# Nanobody variants against a RelE/StbE family toxin

A single phenylalanine, set on a strand beside two helices, is the only aromatic residue at this site on the target, a RelE/StbE family mRNA interferase toxin from Leptolyngbyaceae. Every structure and effect on binding below is a computed estimate, not a measurement.

Target sequence: MAYRVEFKTEALAEIERLSPTNQERVLRKIRWLGDHFEQLTPQALTGNLSGLFKLRIGDYRSLYSFNDETELITIHRIGHRSGIYL

Starting nanobody: EVQLVESGGGLVQAGGSLRLSCAASGSFSLSLDVRWYRQAPGKQRELVASIIGNIIANYVDSVKGRFTISRDNAENTLYLQMNSLKPEDTAVYYCWDQKSVGSDDQYWGQGTQVTVSS

The two are predicted to dock like this:
């Protein structure tokens, strides 16, 4: 069963600022995350990002949360690995 | 001024199919997040389907497996393929676009009527 994916407004704005090629790469990996989530071990974050999980997309990262009851993944942030954890 | 124009509605028997189109006019290009809504008589407008970057599609449960959202960026047009139509799908269908993500600027079409007879 695939998880549904929704985006917070901030994440959509971050995607919109990427090149078309990077938009496609990011969105395809996020789609993959939703399609395979039941077989994955989410990589949790700590500290002030506790409660979120990371998805690696080349040099980009997506920060997300999920709800197993509703089978929903929520994308909170998308950005280059060098700055997204700030 | 941005205009979104829906077409493709009509009267169809239950079990039939329709394809709705939403064309953006002028210099307006469809944004990253585009959607179809519908409003049945006496009900509130509800989301039917959304698509992000022609890659991530979401559907309300009542239409999953029957409806397909898609877009053609070269034609600047959003589509809704509706198969296995049911009388409860009867509504005015609207396309929606938010020109800039995170802005208050939302654009609605005028709607196209879909009527499904039993």
């Amino acid at each position: 069963m695939a998880y549904r994916v929704e985006f917070k407004t901030e994440a959509l704005a971050e995607i919109e600022r990427l090149s078309p090629t990077n938009q496609e790469r990011v969105l395809r990996k996020i789609r993959w995350l939703g399609d395979h989530f039941e077989q994955l071990t989410p990589q949790a974050l700590t500290g002030n990002l506790s409660g979120l999980f990371k998805l690696r997309i080349g040099d980009y990262r997506s920060l997300y949360s999920f709800n197993d009851e509703t089978e929903l993944i929520t994308i909170h942030r998308i950005g280059h690995r060098s700055g997204i954890y700030l | 001024e941005v205009q979104l124009v829906e077409s493709g509605g009509g009267l169809v028997q239950a079990g039939g199919s329709l394809r709705l189109s939403c064309a953006a006019s002028g210099s307006f290009s469809l944004s990253l997040d585009v959607r179809w809504y519908r409003q049945a008589p006496g009900k509130q407008r509800e989301l039917v389907a959304s698509i992000i970057g022609n890659i991530i599609a979401n559907y309300v449960d009542s239409v999953k497996g029957r409806f397909t959202i898609s877009r053609d960026n070269a034609e600047n047009t959003l589509y809704l393929q509706m198969n296995s139509l049911k009388p409860e799908d009867t509504a005015v269908y609207y396309c929606w676009d938010q020109k800039s993500v995170g802005s208050d600027d939302q654009y609605w079409g005028q709607g196209t009527q879909v009527t499904v007879s039993s």

Numbering is sequential along each chain, not by an antibody scheme. At the start, the binder's Leu32 (CDR1) lies against target Ile15 and Glu16. In CDR2, Ile52, Ile55 and Ile56 cover the region around target Phe7 and Leu27, while Val101 (CDR3) meets the first helix. Each variant is built on and compared with the incumbent, the best design so far.

## 1. Positions 58 and 102

With arginine in place of Asn58 and alanine in place of Gly102, predicted binding is reduced. The binder's Asn58 hydrogen-bonds to the backbone of target Val5. Arginine trades this for a salt bridge with Glu6 and brings its positive charge near Arg4, which may offset the gain. Ala102 finds no lasting partner, and Val101 loses target Glu16. The starting design remains the incumbent.

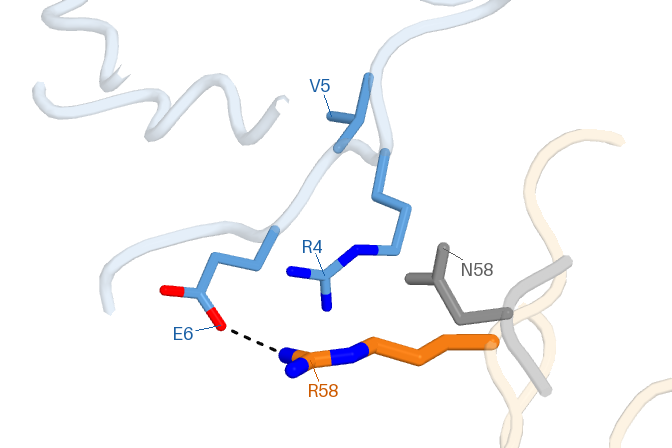
Arginine in place of Asn58 near target Arg4, Val5 and Glu6, with the old side chain gray, the new one orange and the target blue. Here and below, any dashes link polar atoms that lie close in one sampled model; the text follows the consensus of the predictions, so the two can differ.

## 2. Positions 34 and 102

Threonine in place of Val34, with tyrosine in place of Gly102, is predicted to be advantageous. Position 34 makes no persistent target contact in either form. Where glycine only grazes target Thr9, the tyrosine ring rests against Thr9 and Ala13, plausibly covering helix surface left open by these small residues. The binder's Leu32 also gains target Leu12. Both swaps are carried forward, though neither is tested alone.

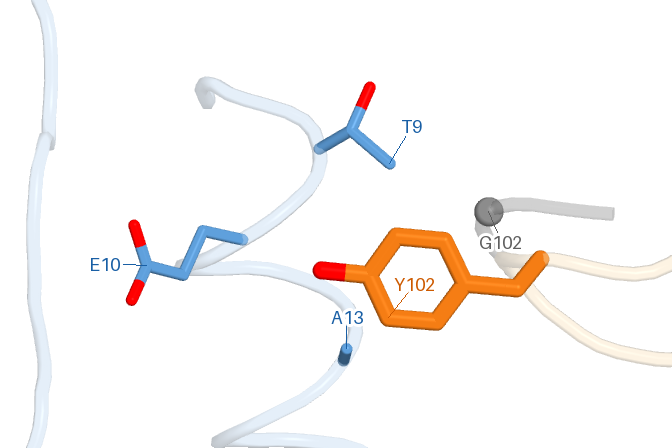
Tyrosine in place of Gly102, beside target Thr9, Glu10 and Ala13.

## 3. Positions 52 and 102

Aspartate in place of Ile52 and asparagine in place of Tyr102 are predicted to be severely damaging. The variant cannot be placed reliably on the target, so its contacts are unknown. The incumbent's Ile52 sits among target Phe7, Leu12 and Leu27, where burying a charge would presumably be costly, and the ring over Thr9 and Ala13 is gone too. Neither swap is kept.

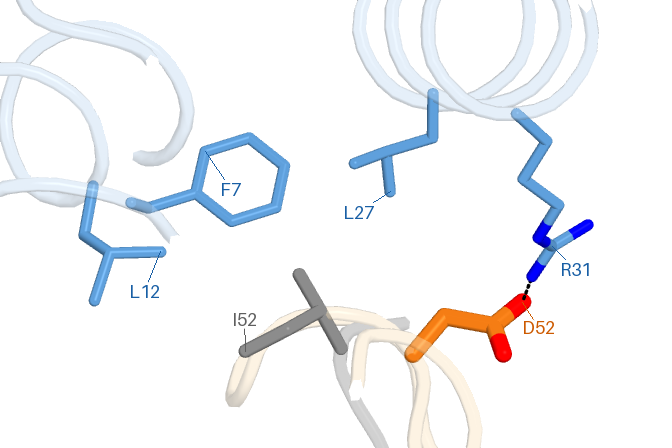
Aspartate in place of Ile52, with target Phe7, Leu12, Leu27 and Arg31.

## 4. Positions 32 and 53

Tyrosine in place of Leu32 and serine in place of Gly53 leave predicted binding greatly reduced. Leucine spans target Leu12, Ile15 and Glu16, but tyrosine retains only Ile15, suggesting that the long, flat side chain fits poorly. Serine, like glycine, just brushes target Leu27, and the binder's Val101 loses Thr9. The incumbent stands.

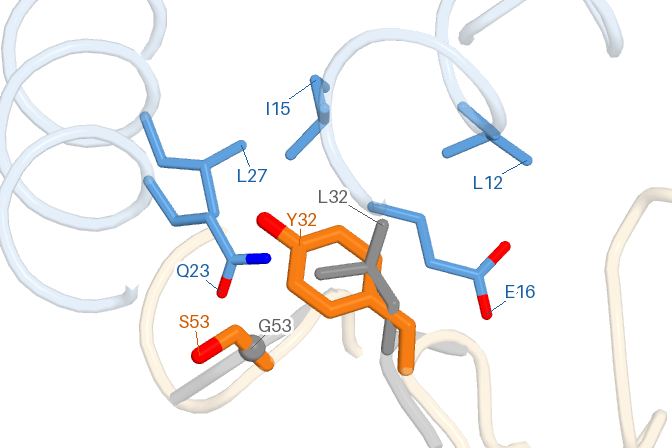
Tyrosine in place of Leu32 and serine in place of Gly53, with target Leu12, Ile15, Glu16, Gln23 and Leu27.

## 5. Positions 32 and 52

Glutamine in place of Leu32, together with leucine in place of Ile52, is predicted to be strongly damaging. Leu52 keeps target Phe7, Leu12 and Leu27. The polar Gln32, however, gives up leucine's partners for a glancing touch on Gln23, making it the likelier cause. The binder's Ile56 also loses target Val5. Tyr102 gains contact with Glu16 and hydrogen bonds to Arg17 and the Ala13 backbone, evidently too little to compensate. The pair is dropped.

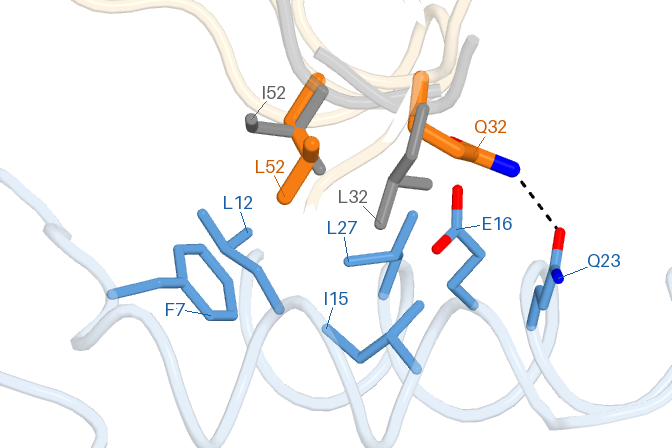
Leucine in place of Ile52 and glutamine in place of Leu32, with target Phe7, Leu12, Ile15, Glu16, Gln23 and Leu27.

## 6. Positions 52 and 102

With valine in place of Ile52 and leucine in place of Tyr102, predicted binding is essentially unchanged. Valine still reaches target Phe7, Leu12 and Leu27, so a slightly smaller branched side chain seems sufficient. Leu102 holds Ala13, although both it and Val101 now miss Thr9, which suggests that this threonine is not essential. The incumbent keeps Ile52 and Tyr102.

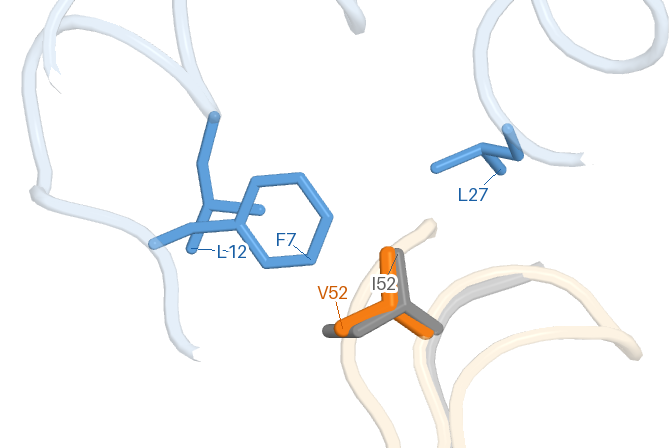
Valine in place of Ile52, among target Phe7, Leu12 and Leu27.

## 7. Positions 32 and 55

Predicted binding is sharply reduced by methionine in place of Leu32 and tyrosine in place of Ile55. Methionine keeps target Ile15 and Glu16 but misses Leu12. The binder's Ile55 lies along Glu24, Leu27, Arg28 and Arg31, with its backbone hydrogen-bonded to Arg31; tyrosine loses that arginine entirely. Both newcomers are largely hydrophobic, so shape may matter as much as greasiness. Both are discarded.

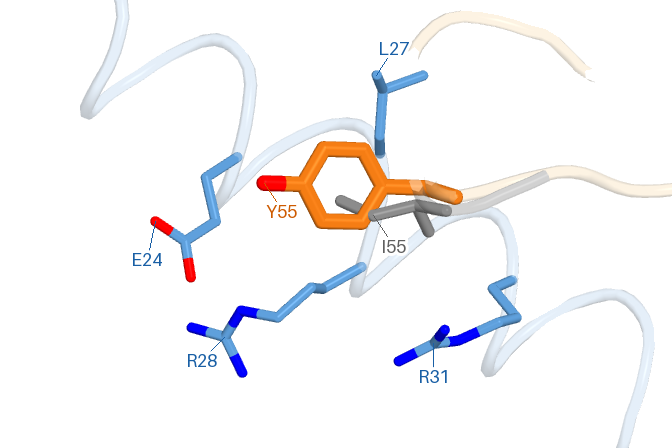
Tyrosine in place of Ile55, with target Glu24, Leu27, Arg28 and Arg31.

## 8. Positions 56 and 59

Valine in place of Ile56 and asparagine in place of Tyr59 are predicted to be highly damaging. No dependable bound arrangement emerges. The incumbent's Ile56 bridges target Val5 and Phe7 on the strand to Leu27, Ile30 and Arg31 on the helix, a gap valine may fill less well. Tyr59 has no regular target contact but could support the nanobody's own fold, so the cause stays open. The incumbent is retained.

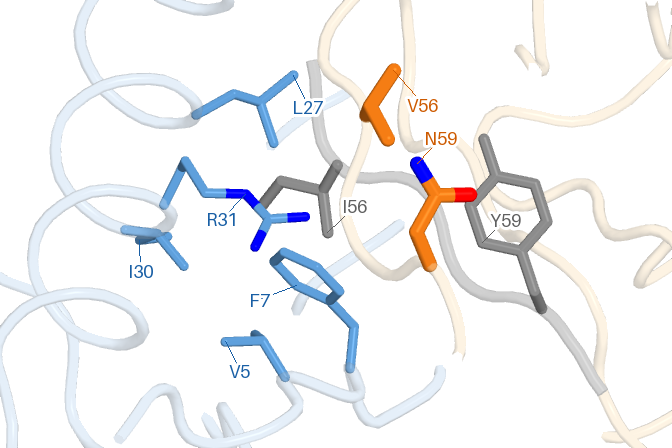
Valine in place of Ile56 and asparagine in place of Tyr59, with target Val5, Phe7, Leu27, Ile30 and Arg31.

## 9. Positions 52 and 100

Glycine in place of Ile52 and glycine in place of Ser100 give much reduced predicted binding. The variant's position on the target is uncertain. It lacks both the side chain that meets target Phe7, Leu12 and Leu27 and the serine hydroxyl available for hydrogen bonding to Glu16. A hollow in the hydrophobic contact and looser loops are plausible explanations. Neither glycine goes forward.

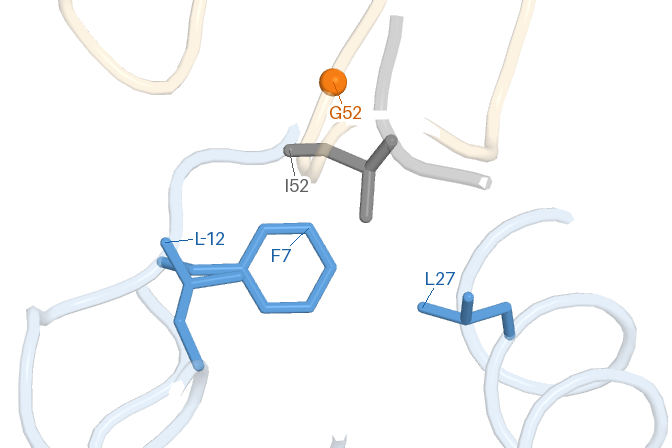
Glycine in place of Ile52, facing target Phe7, Leu12 and Leu27.

## 10. Positions 53 and 100

With arginine in place of Gly53 and arginine in place of Ser100, predicted binding is improved. Glycine hardly reaches target Leu27, whereas Arg53 lies against it and hydrogen-bonds to Gln23 and the backbone of Pro20. A long carbon stem with a polar tip suits this mixed surface. Arg100 only skims target Glu16, losing serine's hydrogen bond, so the contacts point to Arg53 without isolating it. This variant becomes the incumbent.

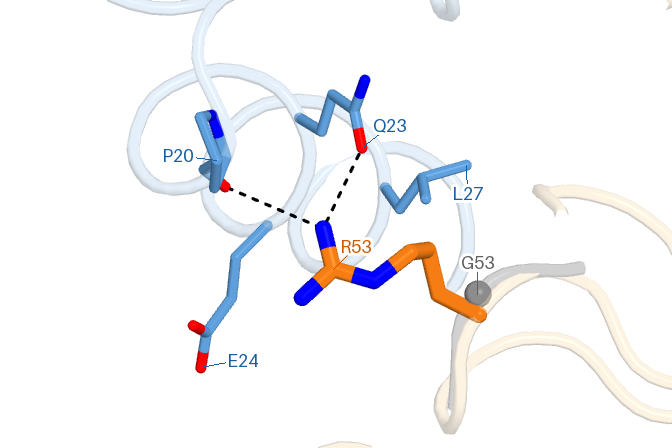
Arginine in place of Gly53, with target Pro20, Gln23, Glu24 and Leu27.

## 11. Positions 32 and 55

Tyrosine in place of Leu32, now with methionine in place of Ile55, is predicted to be very damaging. The modelled complex is too uncertain to read for contacts. The swaps remove the leucine against target Leu12, Ile15 and Glu16 and the isoleucine along the second helix. Tyr32 also features in the large loss of variant 4, but methionine may contribute here. The incumbent holds.

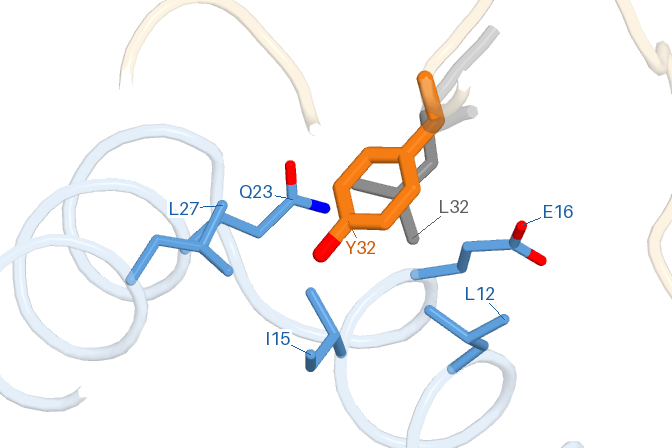
Tyrosine in place of Leu32, with target Leu12, Ile15, Glu16, Gln23 and Leu27.

## 12. Positions 52 and 101

Alanine in place of Ile52 and alanine in place of Val101 result in reduced predicted binding. Ala52 keeps target Leu27 but falls short of Phe7. Ala101 keeps Leu12 and Ala13 and shows a backbone hydrogen bond to Glu16, but loses valine's packing against Thr9 and Glu16. Elsewhere, the binder's Arg53 loses its bond to Pro20, while Tyr102 gains one to the Glu10 backbone. Thinner hydrophobic coverage probably explains the loss, and both alanines are set aside.

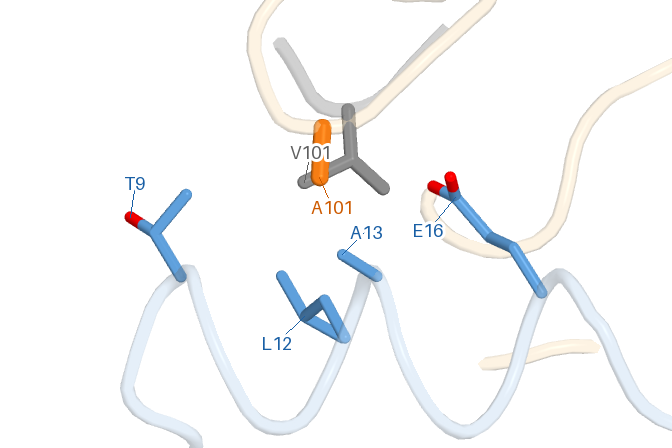
Alanine in place of Val101, with target Thr9, Leu12, Ala13 and Glu16.

## 13. Positions 32 and 100

Phenylalanine in place of Leu32, with glycine in place of Arg100, is predicted to be damaging. The ring keeps target Leu12, Ile15 and Glu16 and extends to Gln23 and Leu27, while the binder's Arg53 loses its Pro20 bond, perhaps through crowding. Position 100 stays only lightly in touch with Glu16, though glycine removes a charge and may loosen CDR3. Wider contact need not mean better fit, and the incumbent stays.

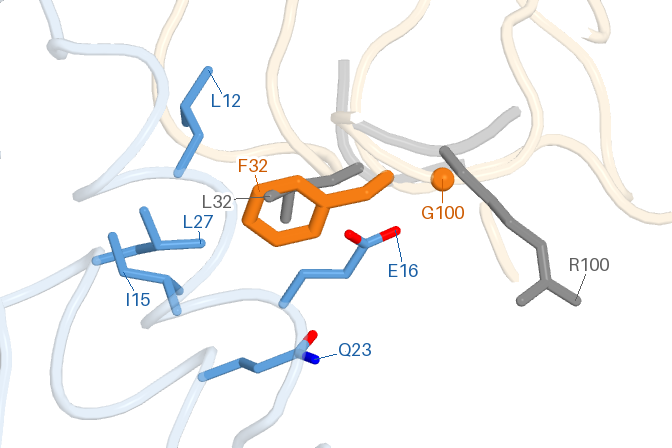
Phenylalanine in place of Leu32 and glycine in place of Arg100, with target Leu12, Ile15, Glu16, Gln23 and Leu27.

## 14. Positions 53 and 55

Predicted binding is reduced with leucine in place of Arg53 and threonine in place of Ile55. Leucine touches target Gln23 and Leu27 but cannot form arginine's side-chain hydrogen bonds. The smaller, more polar threonine keeps Leu27 and Arg31 while losing Glu24 and Arg28. Either loss could outweigh the bond that the binder's Tyr102 gains to the Glu10 backbone. Arg53 and Ile55 remain.

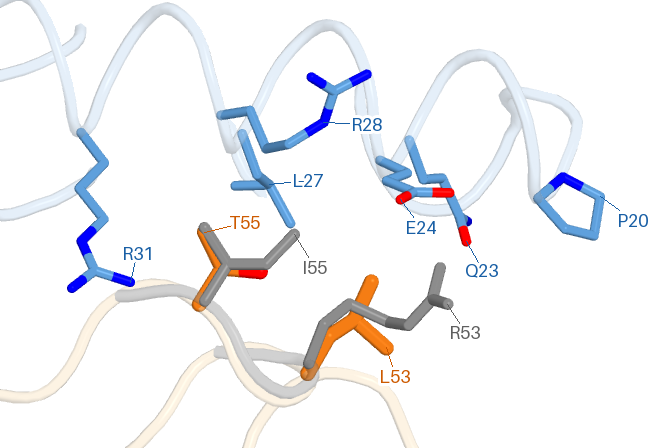
Threonine in place of Ile55 and leucine in place of Arg53, with target Pro20, Gln23, Glu24, Leu27, Arg28 and Arg31.

## 15. Positions 32 and 102

Lysine in place of Leu32 and aspartate in place of Tyr102 are predicted to be heavily damaging. No trustworthy docking results. Lysine would bring charge to the hydrophobic target residues Leu12 and Ile15, and aspartate would put a negative charge where tyrosine covers Thr9 and Ala13, close to Glu10. Either could be unfavorable, and neither is adopted.

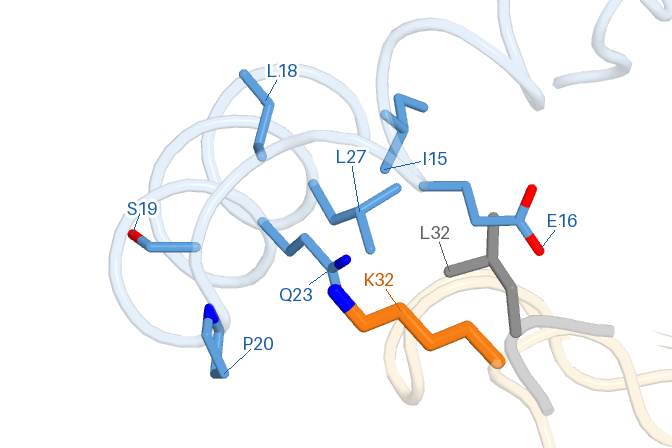
Lysine in place of Leu32, laid onto the earlier design's pose, with target Ile15, Glu16, Leu18, Ser19, Pro20, Gln23 and Leu27.

## 16. Positions 33 and 52

Leucine in place of Asp33 and valine in place of Ile52 yield improved predicted binding. Aspartate has no consistent target partner, and leucine just grazes Leu12. Val52 meets target Phe7, Leu12 and Leu27, whereas the incumbent's isoleucine misses Leu12. Valine accompanies no net change in variant 6, so removing a charge beside the hydrophobic patch may be what helps, though the backgrounds differ. Both swaps enter the incumbent.

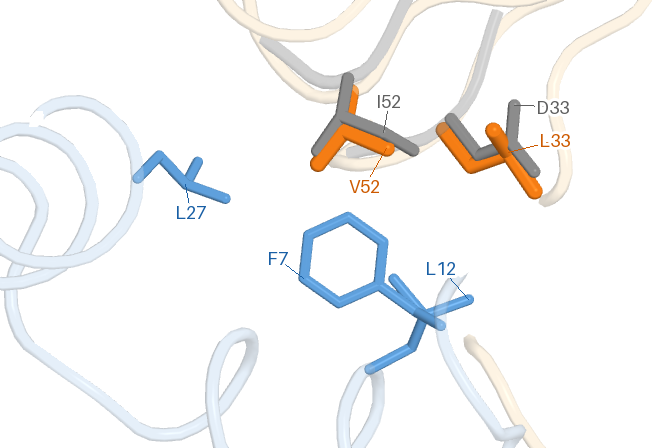
Valine in place of Ile52 and leucine in place of Asp33, with target Phe7, Leu12 and Leu27.

## 17. Positions 29 and 101

Arginine in place of Ser29, with alanine in place of Val101, is predicted to be tolerated. Neither residue at position 29 engages the target steadily. Ala101 loses packing against target Thr9 and Glu16 but preserves Leu12, Ala13 and the backbone bond to Glu16. The binder's Ile55 regains its backbone bond to Arg31, and Tyr102 reaches Glu10. This hints that Ala52 is the costlier swap in variant 12. With no clear gain, the incumbent is unchanged.

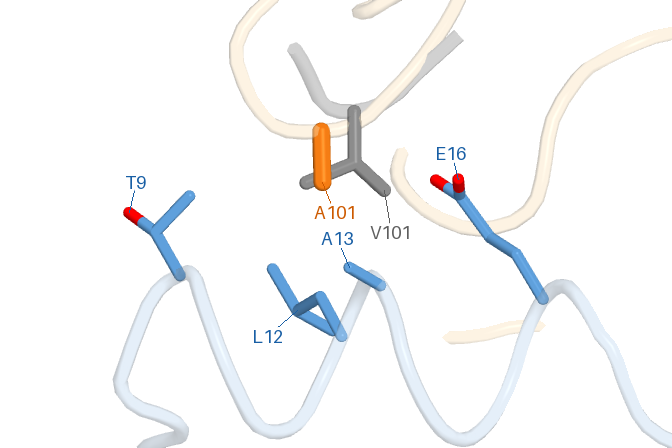
Alanine in place of Val101, beside target Thr9, Leu12, Ala13 and Glu16.

## What this target wants

The best design overall is variant 16, which adds Leu33, Thr34, Val52, Arg53, Arg100 and Tyr102 to the starting nanobody. Its interface is modelled with confidence, and its predicted binding is greatly improved over the start.

Final nanobody: EVQLVESGGGLVQAGGSLRLSCAASGSFSLSLLTRWYRQAPGKQRELVASIVRNIIANYVDSVKGRFTISRDNAENTLYLQMNSLKPEDTAVYYCWDQKRVYSDDQYWGQGTQVTVSS

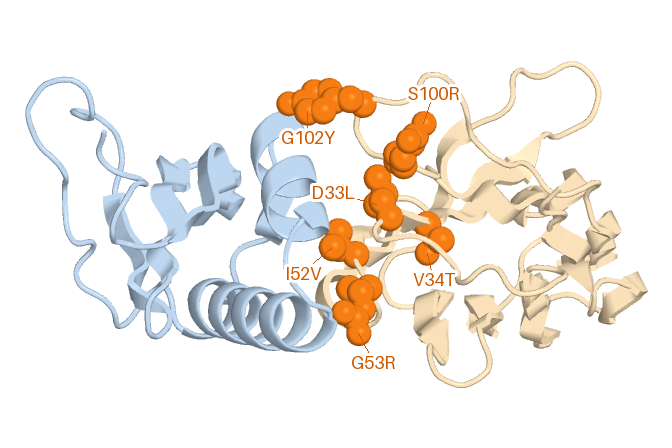
The final complex, with the target pale blue, the binder pale orange and the side chains that differ from the start as orange spheres.

The predictions favor branched aliphatic side chains at the center: leucine at binder position 32 against target Leu12, Ile15 and Glu16, valine or isoleucine at 52 against Phe7, Leu12 and Leu27, isoleucine at 55 along the second helix, and isoleucine at 56 between that helix and the strand. Every variant that replaces Leu32, Ile55 or Ile56 fares worse, though always with a second swap present.

At the rim, they favor arginine at binder position 53 for target Gln23 and Leu27, asparagine at 58 for the Val5 backbone, valine or alanine at 101, and tyrosine or possibly leucine at 102 over Ala13. Leucine at 33 appears preferable to aspartate.

The predictions argue against polar, charged or aromatic residues at binder position 32, charged or very small ones at 52, and short polar ones at 102. Positive charge near target Arg4 also deserves caution, although the final design still has framework Lys64 there.